The target, a CSD domain-containing protein from Actinomycetota or one domain of it, had the sequence: MTPQAHGVITSFDPEVGLGEVDVDGVTLPFHCIAIADGSRNIEVGAEVTVSSTRRFGRVEASRISRRAG

The starting design, a 79-residue minibinder, had the sequence: QSPIDKVFSSFSKFKSIGELFEEVKKVAAEHYPEEKAKLLQSLLLFRKPMIEEQLKSGKQSLEEAAEELKKELNEILNQ

The site lay mostly on the target's strands. Leu18, Pro29, Phe30 and His31 formed a patch that received the binder's Phe46, with the target's Ile33 and Arg40 to one side. On the other, the target presented Phe56 among the charged Arg55, Arg58 and Glu60. The binder covered this surface with helices 3 and 4. All structures and effects described here were computed, and none was measured experimentally. Each step altered the best design so far, called the parent.

The first step combined L43K, R47Y and E72A. On helix 3, Leu43 had contacted the target's His31, and Arg47 had paired with Glu60 while lying near the like-charged Arg55. On helix 4, Glu72 had paired with that arginine while lying near Glu60. Our calculations indicated that the substitutions favored complex formation, and the variant became the parent. Tyr47 hydrogen-bonded to both charged target residues and lay against Phe56, while Lys43 stayed on His31 and Ala72 on Arg55. A neutral hydroxyl plausibly suited the mixed charges, although no substitution was tested alone.

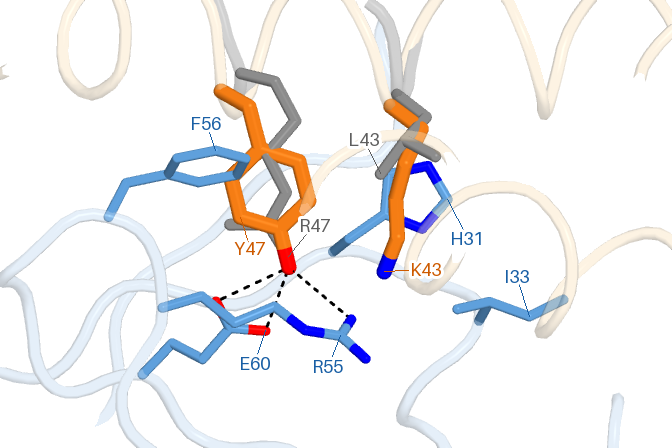
R47Y and L43K beside target His31, Ile33, Arg55, Phe56 and Glu60, with old side chains gray, new ones orange and target residues blue. These views use one predicted model apiece and draw its polar contacts as dashes; the text follows the consensus of the predictions, so the two can differ.

Y47V, Q54Y and Q79M replaced that tyrosine and two glutamines, which had rested on the target's Phe56 and Ile33, respectively. The mutant was predicted to bind less avidly than the parent. Val47 kept only Phe56, Tyr54 touched Phe56 and Gly57, and Met79 remained on Ile33. The lost hydrogen bonds probably outweighed any added packing.

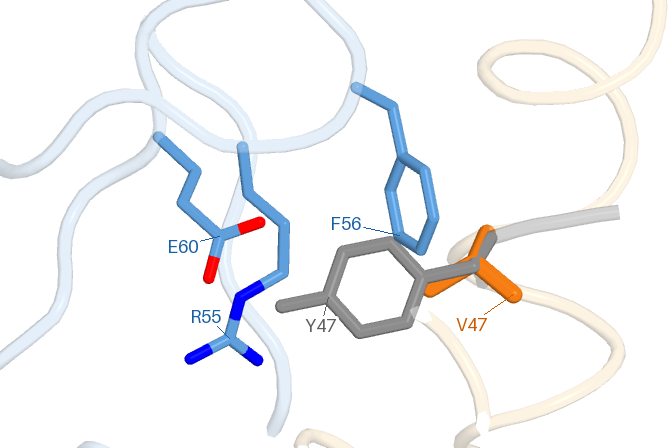
Y47V beside target Arg55, Phe56 and Glu60.

Next, K43Y changed the lysine on the target's His31, while Y47R and A72E restored the original residues near its Arg55. Predicted binding moved in neither direction to any real extent, and the parent was retained. Arg47 and Glu72 regained their salt bridges, and Tyr43 lay against His31 and Ile33. This variant differed from the starting design only at position 43, so removing Leu43 may have supplied part of the earlier gain.

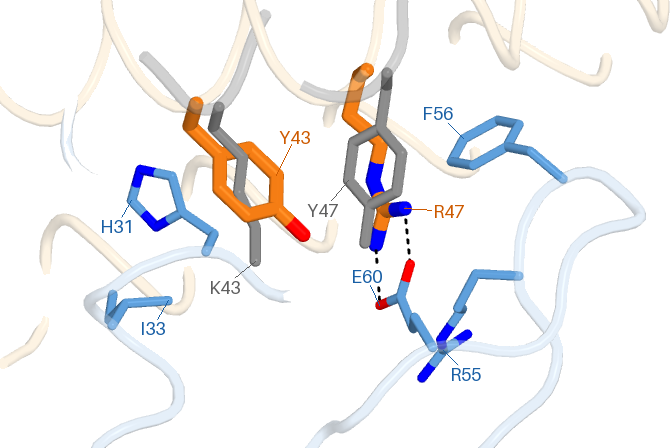
Y47R and K43Y beside target His31, Ile33, Arg55, Phe56 and Glu60.

Y47K alone exchanged the tyrosine that spanned the target's Arg55 and Glu60 for a flexible cation. Our calculations indicated that it strongly disfavored complex formation. No reliable binding geometry emerged, but the loss of the ring and hydroxyl, with a positive charge introduced near Arg55, offered a likely reason.

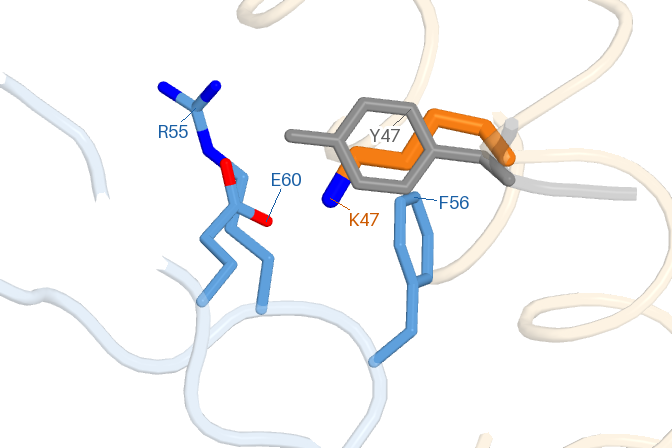
Y47K, overlaid on the parent's pose, beside target Arg55, Phe56 and Glu60.

F46L, Y47F and E68Q were made together. Phe46 had covered the target patch around Pro29, Tyr47 had bridged Arg55 and Glu60, and Glu68 on helix 4 had hydrogen-bonded to the backbone of the target's Phe56. The mutant was expected to bind far less avidly than the parent and could not be placed with confidence. Each change was conservative, but together they may have weakened too many anchors.

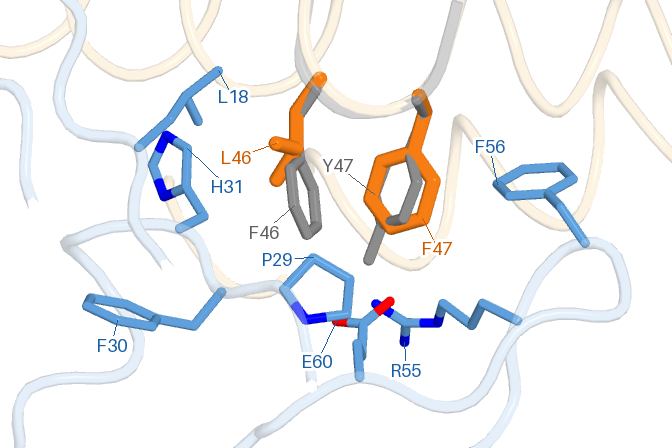
F46L and Y47F, overlaid on the parent's pose, beside target Leu18, Pro29, Phe30, His31, Arg55, Phe56 and Glu60.

I76V shortened a helix 4 residue that had only grazed the target's His31 and Ile33. Predicted binding moved upward, and the substitution was carried forward. Although smaller, Val76 made steady contact with Ile33, perhaps because removing one carbon let the helix settle more comfortably.

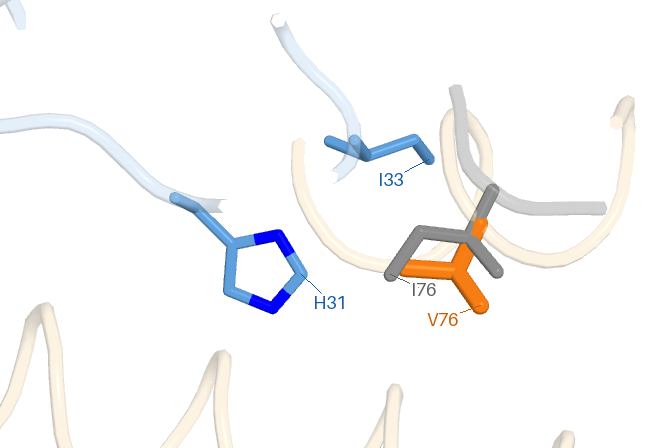
I76V beside target His31 and Ile33.

The following step joined K38G, K43L and Q60K. The binder's Lys43 had rested on the target's His31, whereas Lys38 and the loop residue Gln60 had only brushed the target's Glu15 and Phe56. By our calculations, the set strongly disfavored complex formation. Leu43 still met His31, Lys60 lay on Phe56, and Gly38 had no lasting partner. These contacts did not explain the loss, though glycine may have destabilized helix 3.

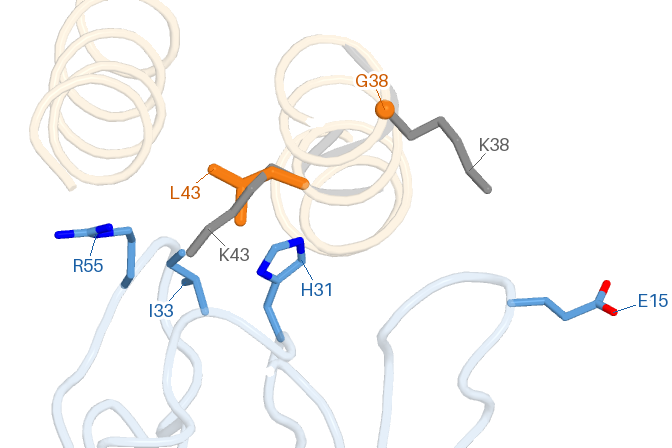
K43L and K38G beside target Glu15, His31, Ile33 and Arg55.

K43Q, Y47I and M50D altered three residues along helix 3: the lysine on the target's His31, the bridging tyrosine, and a methionine on the target's Arg58. The mutant was predicted to bind less avidly than the parent. Gln43 kept His31 and Asp50 formed a salt bridge with Arg58, but Ile47 reached only Phe56. The new ion pair apparently did not compensate for the tyrosine's polar contacts.

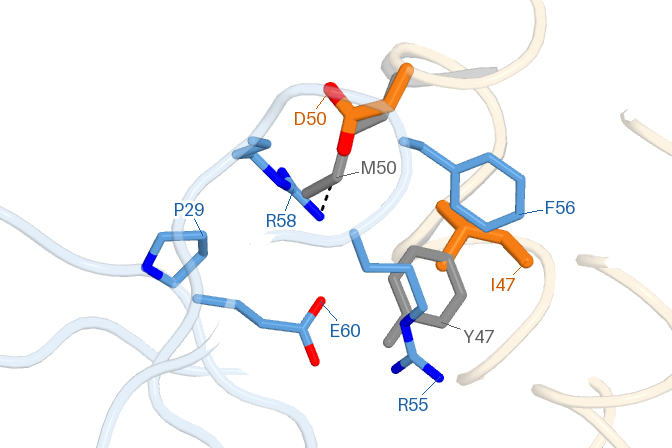
Y47I and M50D beside target Pro29, Arg55, Phe56, Arg58 and Glu60.

Y47K was then made in the Val76 parent, again replacing the ring that met the target's Arg55, Phe56 and Glu60. Computed binding fell steeply, and once more no dependable pose was found. The improvement on helix 4 evidently did not make lysine acceptable here.

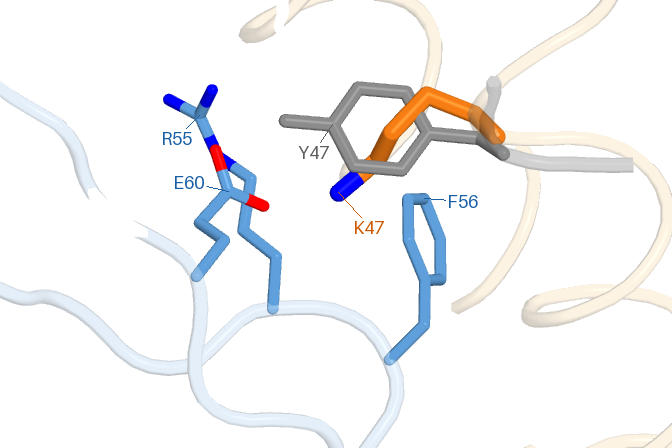
Y47K, superimposed on the parent's pose, with target Arg55, Phe56 and Glu60.

K43L and V76F placed hydrophobic residues where lysine had touched the target's His31 and valine its Ile33. Our calculations indicated that the pair strongly disfavored complex formation. Both new side chains kept those partners, leaving the cause unclear. Phenylalanine may have been too bulky, but Leu43 had also now appeared in two large predicted losses.

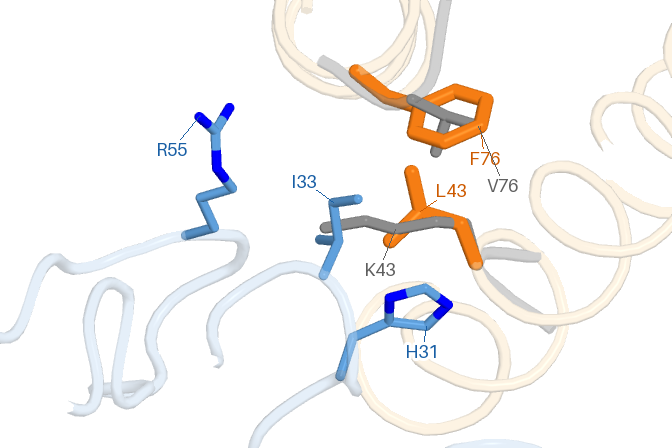
K43L and V76F beside target His31, Ile33 and Arg55.

L39E, Q60D and Q79W addressed the rim, where Leu39 had leaned on the target's Arg40, Gln60 had skimmed Phe56, and the terminal Gln79 had met Ile33. The mutant was expected to bind less avidly than the parent. Yet Glu39 paired with Arg40, and Trp79 contacted the target's Ile33, Ala36 and Arg40, while Asp60 stayed marginal. The cost may have arisen elsewhere, since the binder's Glu68 lost its hydrogen bond and its Lys36 came near the like charge of Arg40.

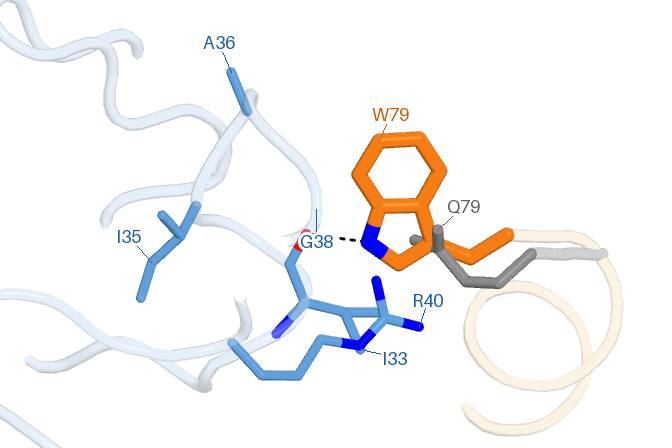
Q79W beside target Ile33, Ala36 and Arg40.

Y47E and E68M replaced two side chains that had packed against the target's Arg55 and Phe56 and supplied hydrogen bonds there. Predicted binding turned sharply downward. Glu47 paired with Arg55 but sat near the target's Glu60, Met68 kept only its packing on Phe56, and the binder's Glu75 lost its salt bridge. A charge of either sign at position 47 seemed to bring repulsion along with attraction.

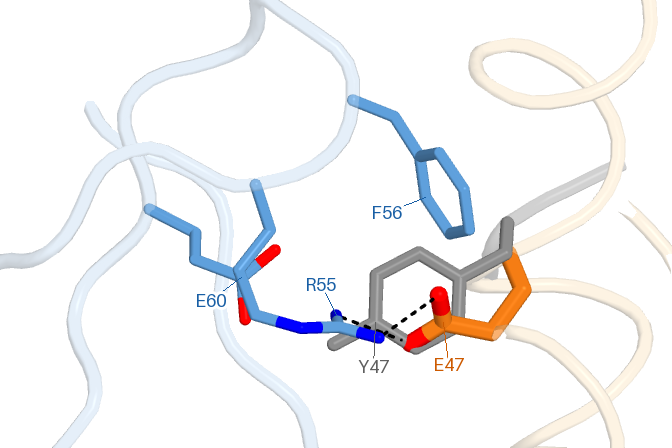
Y47E beside target Arg55, Phe56 and Glu60.

M50V and E75W changed the methionine lying on the target's Arg58 and the helix 4 glutamate paired with its Arg55. In our calculations, they disfavored complex formation. Val50 touched Phe56 and Arg58, whereas Trp75 turned to Ile33. Arg55 lost both the salt bridge and its hydrogen bond to the binder's Tyr47, suggesting that these interactions supported one another.

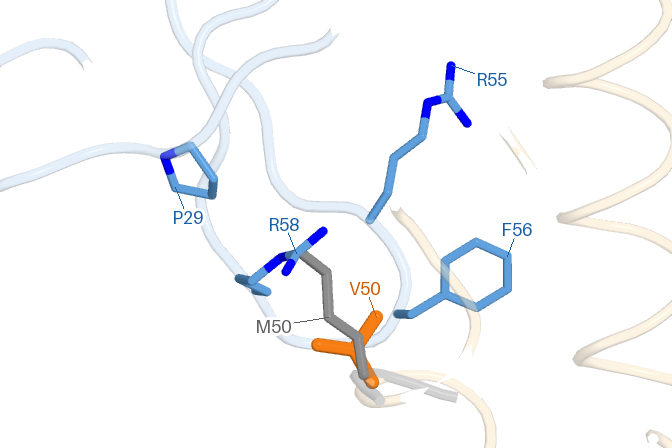
M50V beside target Pro29, Arg55, Phe56 and Arg58.

Y47R, Q60K and A65V replaced the bridging tyrosine and two binder residues at the fringe of the target's Phe56. The mutant was predicted to bind far less avidly than the parent, and its placement was uncertain. Arg47 had been tolerated earlier alongside Tyr43 and Glu72, so it may have needed those neighbors, or the other two substitutions may have done the harm.

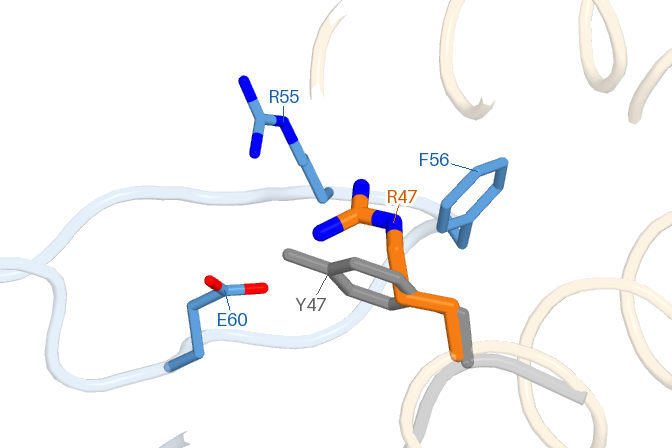
Y47R, overlaid on the parent's pose, beside target Arg55, Phe56 and Glu60.

K43T and E75D shortened the side chains that had met the target's His31 and Arg55. Computed binding showed essentially no shift, and the parent stood. Thr43 hydrogen-bonded to His31 and Asp75 preserved the salt bridge, suggesting that polarity and charge mattered more than length at these positions.

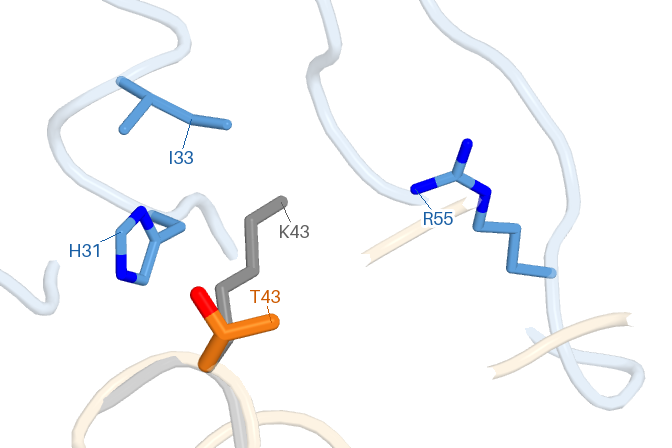
K43T beside target His31, Ile33 and Arg55.

K38H, V76R and Q79I altered a lysine in glancing contact with the target's Glu15 and two residues lying on its Ile33. Our calculations indicated that they strongly disfavored complex formation. His38 remained peripheral, Arg76 hydrogen-bonded to the backbone of Ile33, and Ile79 made no persistent contact. As with phenylalanine, a large residue at position 76 may have displaced the end of helix 4.

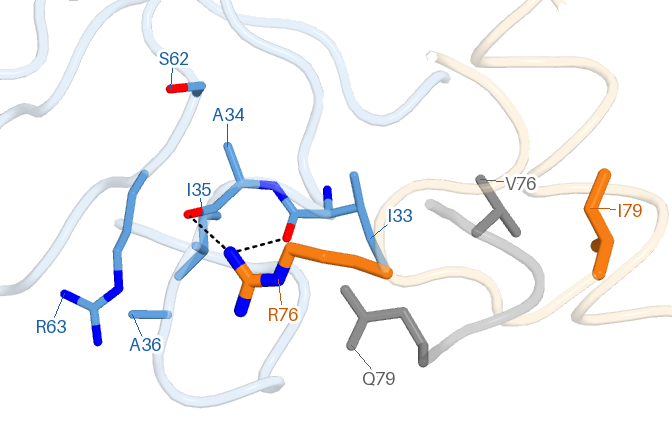
V76R and Q79I, with the parent overlaid on the new pose, beside target Ile33 to Ala36, Ser62 and Arg63.

F11L and F46M replaced two phenylalanines. Phe11 on helix 1 had made no regular contact with the target, whereas Phe46 had touched its Leu18, Pro29, Phe30, His31 and Glu60. The mutant was predicted to bind more avidly and became the parent. Met46 kept all those partners, and Leu11 stayed out of the interface. The binder's Leu39 gained packing on His31 and Ile33, and its Ser42 on the target's Val16, although Val76 left Ile33. Flexible methionine may have let helix 3 seat better, but an indirect effect of Leu11 could not be excluded.

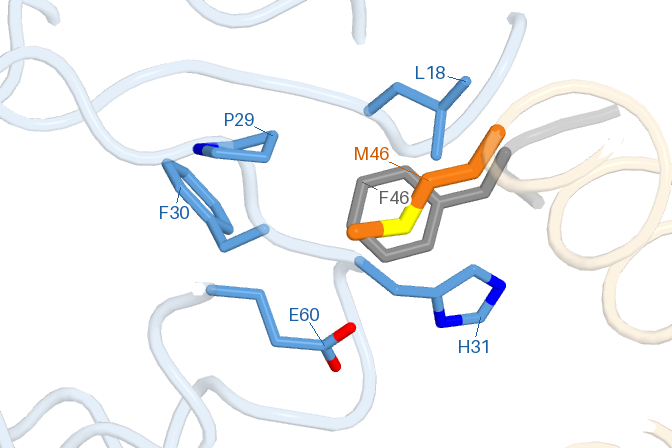
F46M beside target Leu18, Pro29, Phe30, His31 and Glu60.

E68K and K71S changed the glutamate held against the target's Arg55 and Phe56 and a lysine that had scarcely reached Arg55. Predicted binding dropped markedly. Neither new residue engaged the target steadily. The charge reversal was the likelier cause, since it removed a hydrogen-bond acceptor and added a cation near an arginine-rich surface.

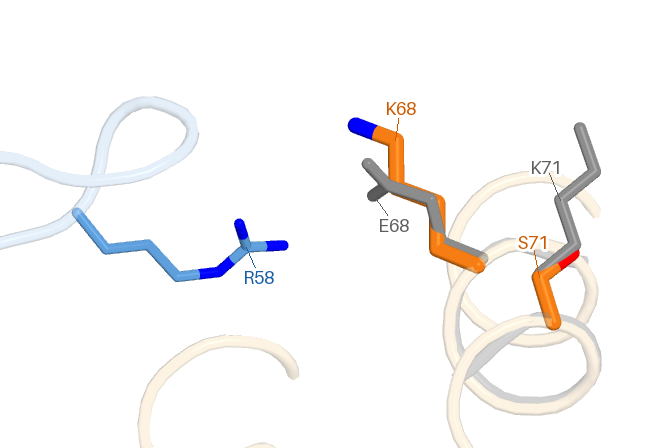
E68K and K71S, with the parent overlaid on the new pose, shown with target Arg58.

The best design carried F11L, L43K, F46M, R47Y, E72A and I76V. It was predicted to bind far better than the starting design, with a confidently modelled interface, and had the sequence: QSPIDKVFSSLSKFKSIGELFEEVKKVAAEHYPEEKAKLLQSKLLMYKPMIEEQLKSGKQSLEEAAEELKKALNEVLNQ

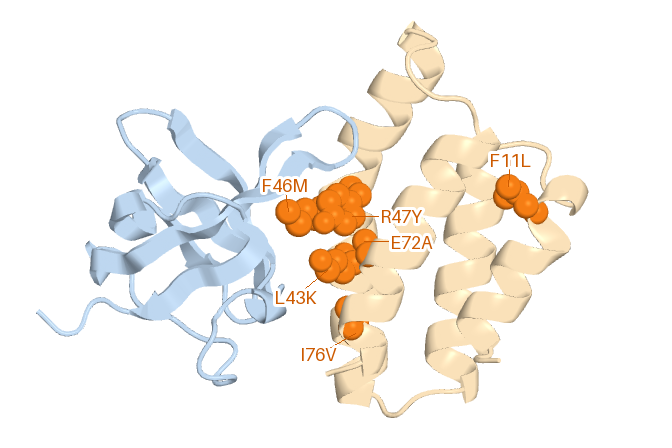
The whole final complex, with the target pale blue, the binder pale orange and side chains that differ from the start as orange spheres.

Overall, the predictions favored a binder anchored by positions 46 and 47 of helix 3. Position 46 suited a sizeable hydrophobic residue, methionine or phenylalanine, on the target patch around Pro29 and His31. Position 47 was best served by tyrosine, which lay on the target's Phe56 and bridged Arg55 and Glu60 without carrying a charge. Helix 4 added Glu68 for the backbone of Phe56 and an acidic residue at 75 for Arg55. Around these, the favored designs had leucine at 39, a side chain with a polar group at 43, methionine at 50 and a small nonpolar residue at 76.

The predictions argued most directly against lysine at 47. Less certainly, because the substitutions came in groups, they also disfavored aliphatic or acidic residues there, leucine at 43, glycine within helix 3, bulk at 76, and removal of the acids at 68 and 75. New contacts at the rim were not predicted to repay any loosening of the network around the target's Arg55, Phe56 and Glu60.